Nanobody design against a Nocardia helicase associated domain-containing protein

The target was a helicase associated domain-containing protein from Nocardia: MYQWESGFSRLVAYVDQHGHACVPQSYIDESGFRLGVWVLTQRRRKIKGAISDEQVERLEGLPDWTWNAKQ

The starting nanobody, numbered sequentially along its chain, was: QVQLVESGGGSVQAGGSLRLSCVASGDTFKIYNMGWFRQAPGKEREGVAALLVVIDKTYYADSVKGRFTVSLDNAKNTVYLQMNSLKPEDTALYYCAAALRFIRNKLSPEYYKYWGQGTQVTVSA

This is the structural model for those sequences.
């Protein structure tokens, strides 16, 4: 899924820069991408069962990734 | 479960070039980092070059910067190490390695879970 990969790539870049996946909800990257919102969307997708096992596993490979955070 | 197979090693004279290949198979979607490592006789294994696959970002040991280039062919699940301006001190057994989690220290071998069997590079004066 092309749109998911773009958001995931930006999350990985965030983690490479910051050392963790704890993205503030309001965070917007240099290009104007609303990464904090994208992360919240993945958590909602998990609750709804709308996220693939592959996407789950890839997110869980990041340091400090959590499904339970509200940020 | 990832399998890695290196190829492309050989003997060259100083100043020469070689290109190593590492073909990944299995659960390749899980790969976060690919790395090239080397070990000369009597020395510890050291990181040479690494790739953060998702963002195509490269990292190099100071000793190889400007001479070695790592690159990825996603369609073939293959990582290359282009080695130019080779020196006798580059002589070593070269390994490809993969990590299935994000790694901070991209060139530290202890964080890589999957390893190939290695390919020998010999650089004569």

Every structure and binding outcome here came from computation, and none was checked by experiment.

1. The first step made four swaps in the nanobody: Phe29→Arg, Ile55→Thr, Arg101→Pro and Phe102→Tyr. On the target, Phe29 had rested against Glu54, Ile55 had covered Ser9, Val12 and Ala13, Arg101 had grazed Glu60 and Gly61, and Phe102 had lain across Val15, Asp16, Leu62 and Pro63. Predicted affinity fell, so the starting sequence remained the working design. Tyr102 added a hydrogen bond to the target's Asp16, but Arg29 and Pro101 made only glancing contact, and Thr55 kept just Val12. Lost hydrophobic packing probably outweighed the new bond.

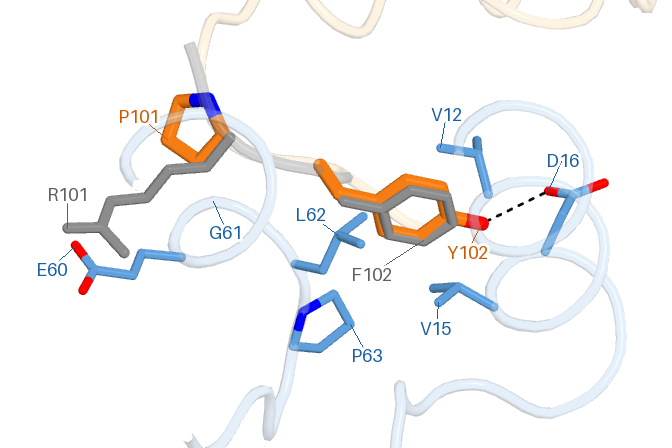
Phe102→Tyr and Arg101→Pro near the target's Val15, Asp16, Gly61 and Pro63, with old side chains gray, new ones orange and target residues blue. The close-ups each come from a single predicted structure, whose polar contacts are dashed; the description keeps to bonds found in a majority of the models.

2. Next came Tyr32→Asn in CDR1, with Val54→Tyr and Ile55→Leu in CDR2. Tyr32 had touched the target's Phe8, Gly61 and Leu62 and hydrogen-bonded to its Arg58 backbone, while Val54 had met Phe8, Ser9 and Val12, next to Ile55. The swaps were predicted to weaken binding greatly and were dropped. No reliable complex emerged, though removing a ring from a largely nonpolar patch was one plausible cause.

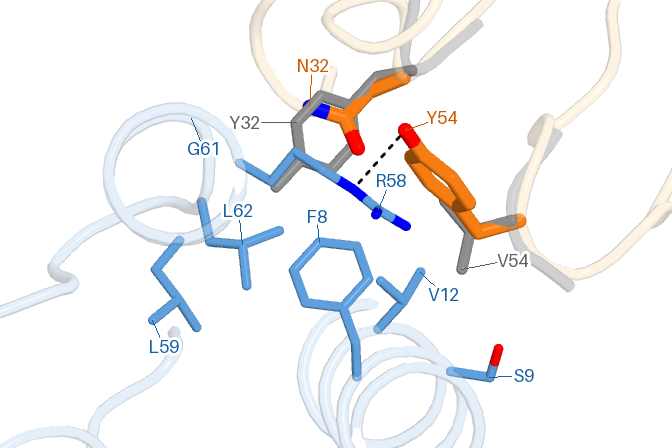
Val54→Tyr and Tyr32→Asn beside the target's Phe8, Val12, Arg58 and Leu62.

3. This step combined Phe29→Tyr, Leu52→Phe, Val54→Glu and Arg101→Glu. Leu52 had packed against the target's Val12 and Asp16, with Val54 also on Val12 and the other two out by its Glu54 and Gly61. Predicted affinity was far lower, and the working design stood. The binder could not be placed with confidence. A charge against the target's Phe8 and Val12 may have been costly, as may extra negative charge near an acidic surface.

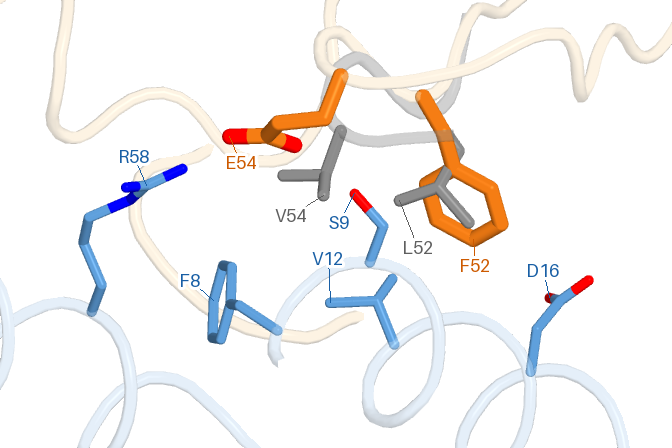
Val54→Glu and Leu52→Phe, laid onto the earlier design's pose, near the target's Phe8, Val12 and Asp16.

4. Tyr32→Leu and Val54→His replaced two residues on the target's Phe8, and Lys57→Tyr replaced one that had formed a salt bridge with its Asp16. The set was predicted to be strongly deleterious and was discarded. With no trustworthy pose, I could only suspect the combined loss of an aromatic ring, a nonpolar contact and a charge pair.

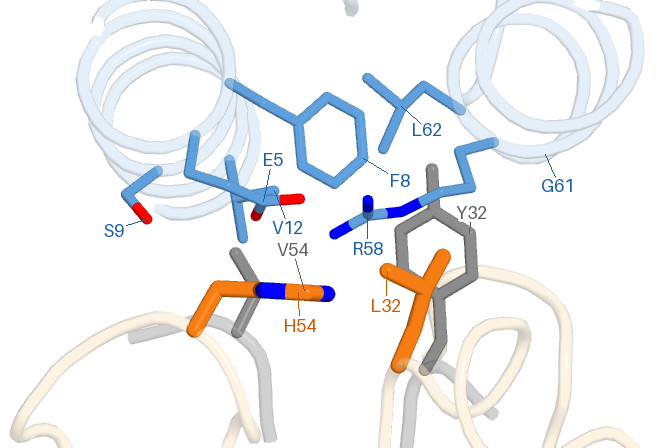
Tyr32→Leu and Val54→His around the target's Phe8, Ser9, Val12 and Leu62.

5. Here the swaps were Phe29→Tyr, Arg101→Lys, Phe102→Tyr and Ser108→Ala. The first three old residues had sat by the target's Glu54, Gly61 and Val15 respectively, while Ser108 had no steady contact. Predicted affinity held roughly level, and nothing was carried forward. Both tyrosines kept the old packing, Tyr102 hydrogen-bonded to the target's Asp16, and Lys101 merely brushed Gly61. Preserving the rings likely preserved the fit.

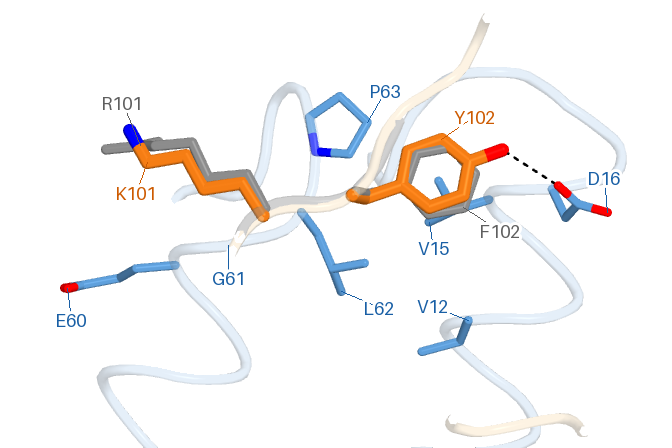
Phe102→Tyr and Arg101→Lys next to the target's Val15, Asp16, Glu60 and Gly61.

6. Leu52→Tyr, Val54→Asn and Phe102→Ser changed three hydrophobic residues, the first two from the target's Val12 and the third from the patch between its Val15 and Pro63. Predicted affinity dropped steeply, leaving the working design in place. The binding pose became uncertain. Serine could hardly cover what a ring had, and the other polar groups may have suited valine poorly.

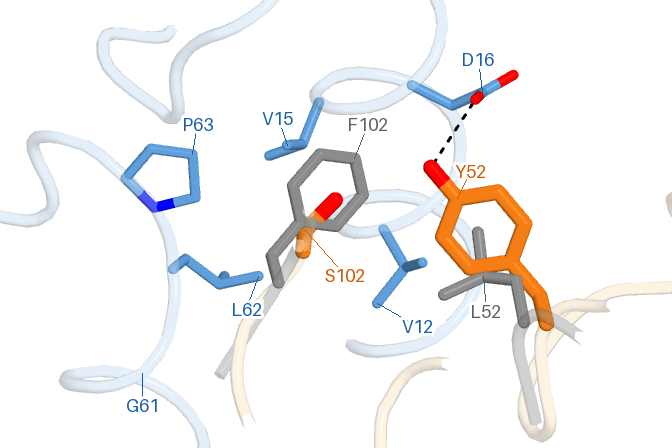
Phe102→Ser and Leu52→Tyr by the target's Val12, Val15, Asp16 and Pro63.

7. Phe29→Tyr, at the contact with the target's Glu54, was joined by Asn33→Ala and Asn105→Arg, where neither asparagine had made lasting contact. This was predicted to weaken binding and was not kept. Tyr29 reached the target's Arg58 and hydrogen-bonded to Glu57. However, the binder's unchanged Tyr32 shifted onto Val12, losing Phe8, Gly61 and its bond to Arg58. The swaps away from the interface may have moved the loops.

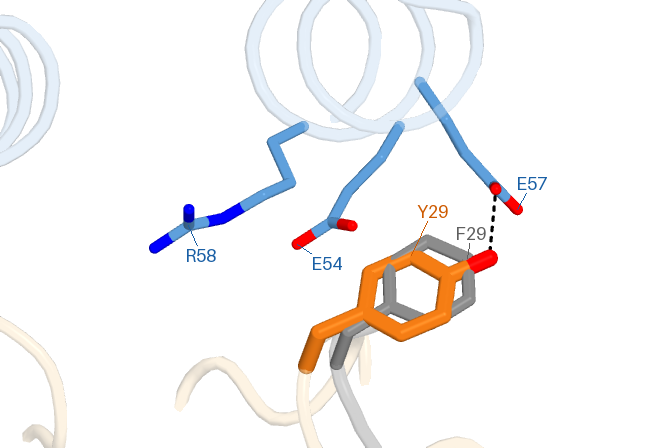
Phe29→Tyr alongside the target's Glu54, Glu57 and Arg58.

8. Phe29→Tyr, Arg101→Lys and Phe102→Tyr returned without the swap at 108, again replacing residues by the target's Glu54, Gly61 and Val15. The trio was predicted to be neutral, so the working design stayed. Tyr29 hydrogen-bonded to the target's Glu57 and Tyr102 to its Asp16. Such bonds may only have repaid the cost of pulling polar groups out of water. Comparison with step 5 suggested that Ser108→Ala mattered little in this setting.

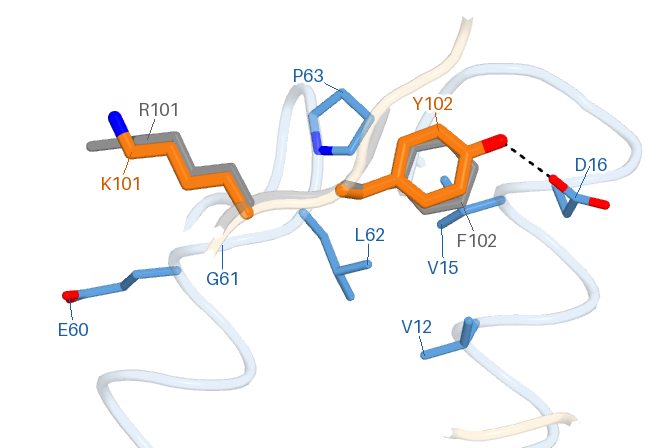
Phe102→Tyr and Arg101→Lys facing the target's Asp16, Gly61, Leu62 and Pro63.

9. The next swaps were Tyr32→Asn, Leu52→His and Phe102→Tyr. On the target, Tyr32 had spanned Phe8, Gly61 and Leu62, Leu52 had touched Val12 and Asp16, and Phe102 had covered the Val15 patch. Predicted affinity fell sharply, and the variant was set aside. Asn32 lost the target's Phe8 and scarcely reached Gly61 and Leu62, while His52 kept only Val12. Since Tyr102 had been tolerated in steps 5 and 8, the other two were the likelier causes.

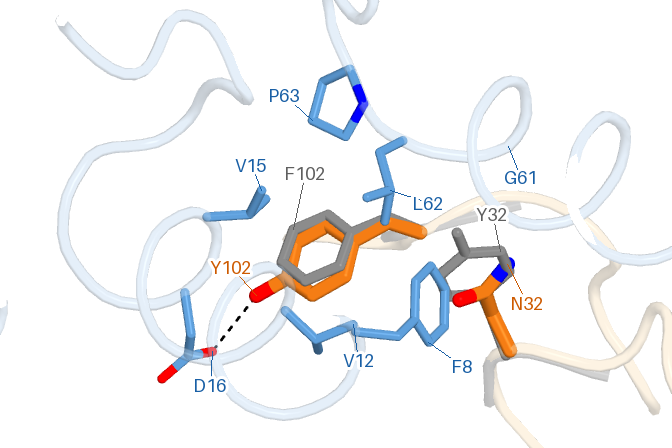
Phe102→Tyr and Tyr32→Asn among the target's Phe8, Val15, Asp16, Gly61 and Leu62.

10. Phe29→Tyr, Val54→Tyr, Ile55→Ser and Arg101→Gln came together. Val54 and Ile55 had shared the target's Ser9 and Val12, while Phe29 and Arg101 had lain by its Glu54 and Gly61. The result was a much lower predicted affinity, and the working design was unchanged. No dependable pose was found, but two hydroxyl groups may have been unwelcome on that mostly nonpolar helix face.

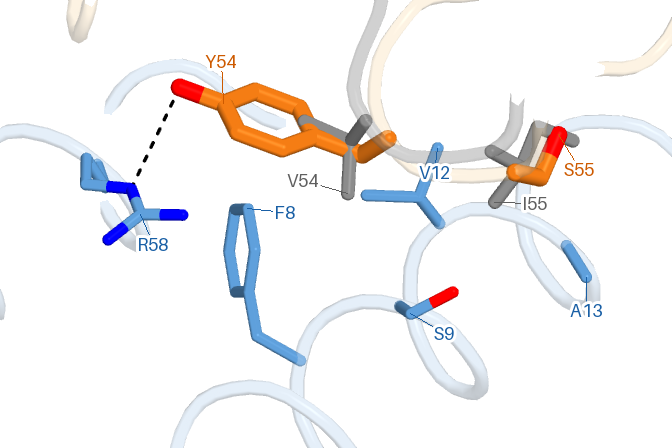
Val54→Tyr and Ile55→Ser over the target's Phe8, Ser9, Val12 and Ala13.

11. Lys30→Leu replaced a salt-bridge partner of the target's Glu57, and Val54→Phe replaced the small side chain on its Phe8, Ser9 and Val12. Predicted affinity rose, and this became the working design. Leu30 still packed on the target's Glu57. Phe54 stretched from Phe8 and Val12 to Arg58 and made a backbone hydrogen bond to Ser9. The binder's Phe29 gained a backbone bond to Arg58, and its Arg101 settled onto Gly61. A larger nonpolar side chain probably filled the site better, although neither swap was tested alone.

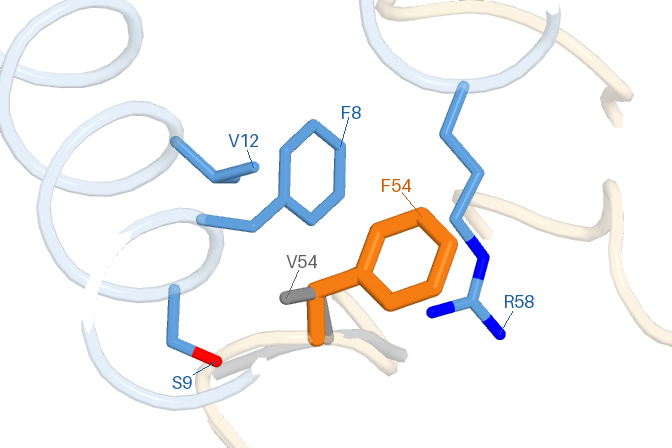
Val54→Phe amid the target's Phe8, Ser9, Val12 and Arg58.

12. Leu52→Ile, Lys57→Arg, Tyr59→Phe and Lys106→Met all concerned the target's Asp16. Leu52 had packed on it and on Val12, Tyr59 had hydrogen-bonded to it, and both lysines had formed salt bridges with it. The swaps were predicted to weaken binding severely and were rejected. Arg57 kept its bridge, but Phe59 could not hydrogen-bond, Met106 had no stable contact, and Ile52 lost Val12. The carboxylate was likely left short of polar partners.

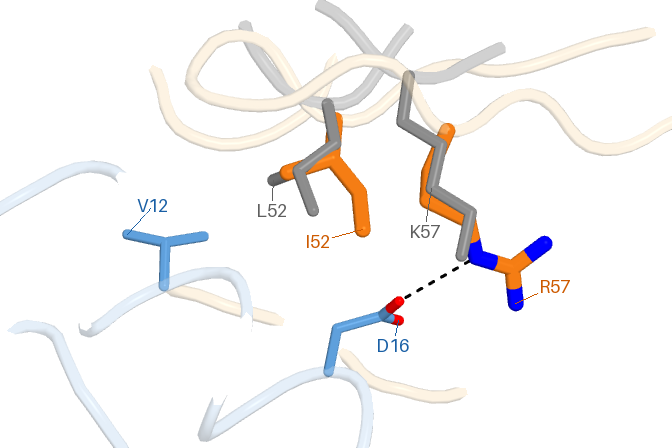
Leu52→Ile and Lys57→Arg at the target's Val12 and Asp16.

13. This step tried Phe29→Tyr, Tyr32→Phe, Phe102→Tyr and Lys113→Gly. On the target, Phe29 had by now been touching Glu54 and Glu57, Tyr32 had bonded to the Arg58 backbone, and Phe102 had covered the Val15 patch; Lys113 had no steady partner. The combination was predicted to be beneficial and was carried forward. Tyr29 and Tyr102 hydrogen-bonded to the target's Glu57 and Asp16, while Phe32 traded its bond for packing on Arg58. Those two tyrosines had appeared in neutral sets, so the gain may have depended on Phe32, Gly113 or the swaps kept in step 11.

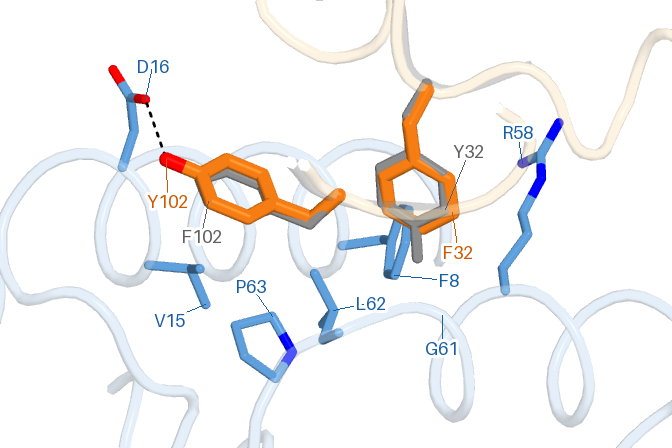
Phe102→Tyr and Tyr32→Phe against the target's Phe8, Asp16, Arg58 and Leu62.

14. Tyr29→Pro, Arg101→Leu and Lys106→Tyr followed. Tyr29 had engaged the target's Glu54, Glu57 and Arg58, Arg101 had rested on Gly61, and Lys106 had paired with Asp16. Predicted affinity was markedly lower, so the step 13 design remained. Leu101 kept its contact, but Pro29 lost the target's Glu57 and Tyr106 only skimmed Asp16. Those two lost polar interactions were plausible causes.

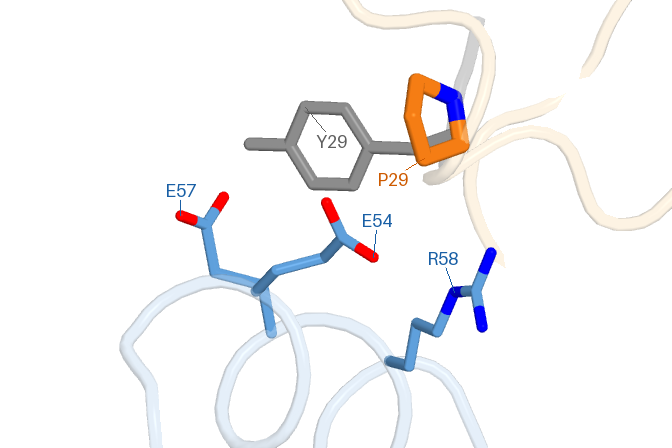
Tyr29→Pro near the target's Glu54, Glu57 and Arg58.

15. Asn33→Val and Met34→Val in CDR1, with Ser108→Ala in CDR3, changed residues that had no steady contact with the target. They were predicted to strengthen binding, and all three entered the working design. The new residues made no steady contact either, so the interface offered no explanation. Better support for the loops was one possibility.

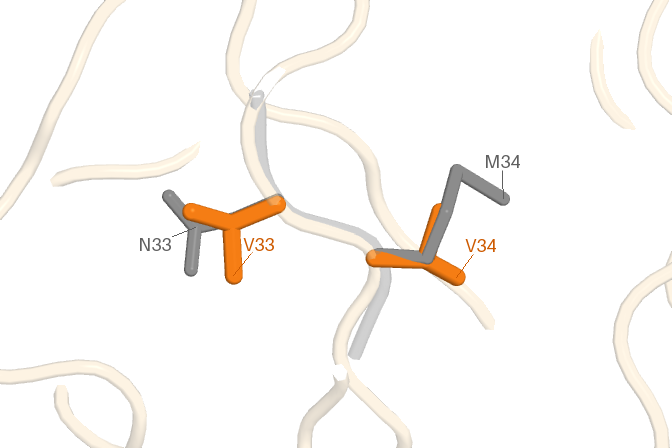
Asn33→Val and Met34→Val, with no target residue close enough to be drawn.

16. Here came Tyr29→Ser, Val34→Met, Phe54→Tyr and Ile55→Gly. On the target, Tyr29 had held Glu54 and Glu57, Phe54 had packed on Phe8, Val12 and Arg58, and Ile55 had covered Ser9, Val12 and Ala13; Val34 had no steady contact. Predicted affinity fell a long way, and none was kept. Ser29 hydrogen-bonded to the target's Glu54 and Tyr54 to its Arg58, but Ser29 lost the ring's packing, Gly55 lost contact, and the binder's Phe32 slipped off Arg58. New hydrogen bonds apparently could not replace the lost packing.

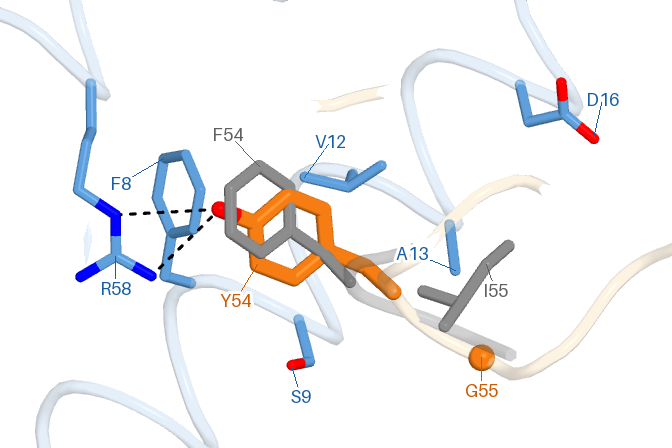
Phe54→Tyr and Ile55→Gly by the target's Phe8, Val12, Ala13 and Arg58.

17. Ile55→Ser, Tyr59→His, Tyr102→Thr and Arg104→Gln were tried together. Ile55 had lain on the target's Val12 and its neighbours, both tyrosines had bonded to Asp16, and Arg104 had just reached Gly19. The set was predicted to be highly deleterious, and the working design stood. The complex could not be modelled confidently. Shrinking positions 55 and 102 probably removed much of the hydrophobic contact.

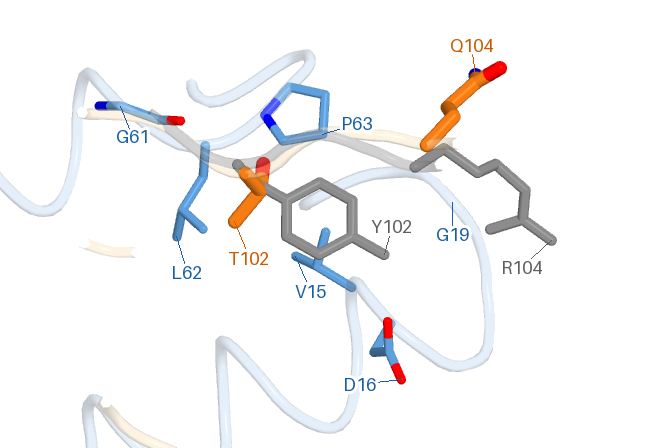
Tyr102→Thr and Arg104→Gln, laid onto the earlier design's pose, near the target's Val15, Asp16, Gly19 and Pro63.

18. Tyr29→Trp, Ile55→Val and Lys106→Thr replaced residues that had engaged the target's Glu57, its Ser9 to Ala13 stretch and its Asp16, respectively. Predicted affinity declined steeply, and the swaps were dropped. Trp29 lost the target's Glu57, Val55 lost Ser9, and Thr106 made no lasting contact. As in steps 12 and 14, the missing Lys106 salt bridge was a likely contributor.

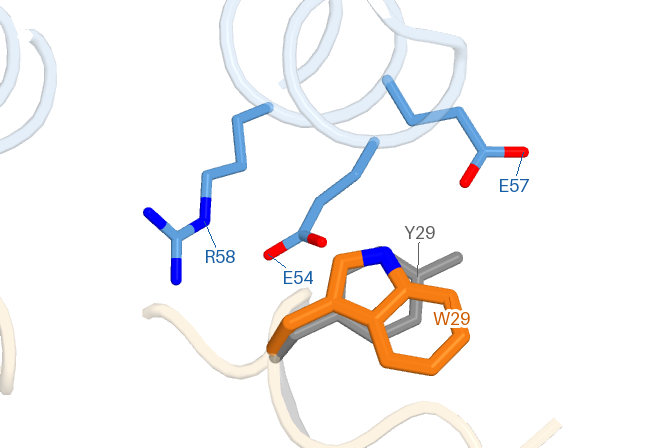
Tyr29→Trp beside the target's Glu54, Glu57 and Arg58.

The best design was the one from step 15, which also carried the swaps of steps 11 and 13. It had a confidently modelled interface and a far higher predicted affinity than the start.

Its sequence was: QVQLVESGGGSVQAGGSLRLSCVASGDTYLIFVVGWFRQAPGKEREGVAALLVFIDKTYYADSVKGRFTVSLDNAKNTVYLQMNSLKPEDTALYYCAAALRYIRNKLAPEYYGYWGQGTQVTVSA

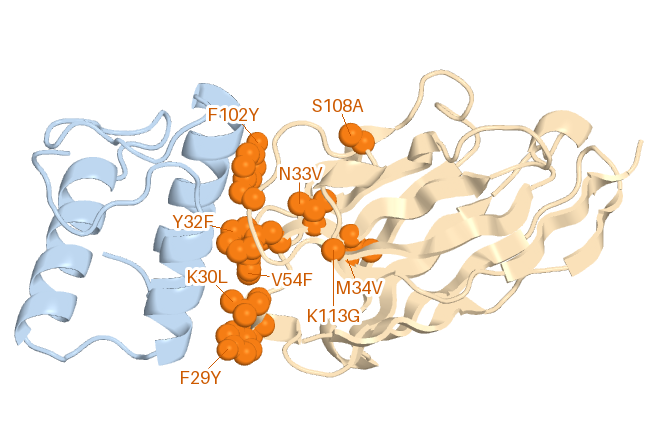
The whole final complex, with the target pale blue, the binder pale orange and side chains that differ from the start shown as orange spheres.

The predictions favored broad hydrophobic cover of the target's Phe8, Val12, Val15, Leu62 and Pro63. The binder supplied it with aromatic rings at 32, 54 and 102, flanked by Leu52 and Ile55. Phenylalanine served at 32 and 54, and either phenylalanine or tyrosine at 102. They also favored surrounding the target's Asp16 with polar partners, namely the charges of Lys57 and Lys106 and the hydroxyls of Tyr59 and Tyr102. Along the target's Glu54, Glu57 and Arg58, the binder's Tyr29 and Leu30 fitted well, and a salt bridge from position 30 was dispensable.

The changes to avoid, judging from these predictions, were losing the ring at 32 or 102, putting a polar group at 54, replacing Leu52, shrinking Ile55 and removing Lys106. Because swaps always came in groups, each of these preferences remained an inference.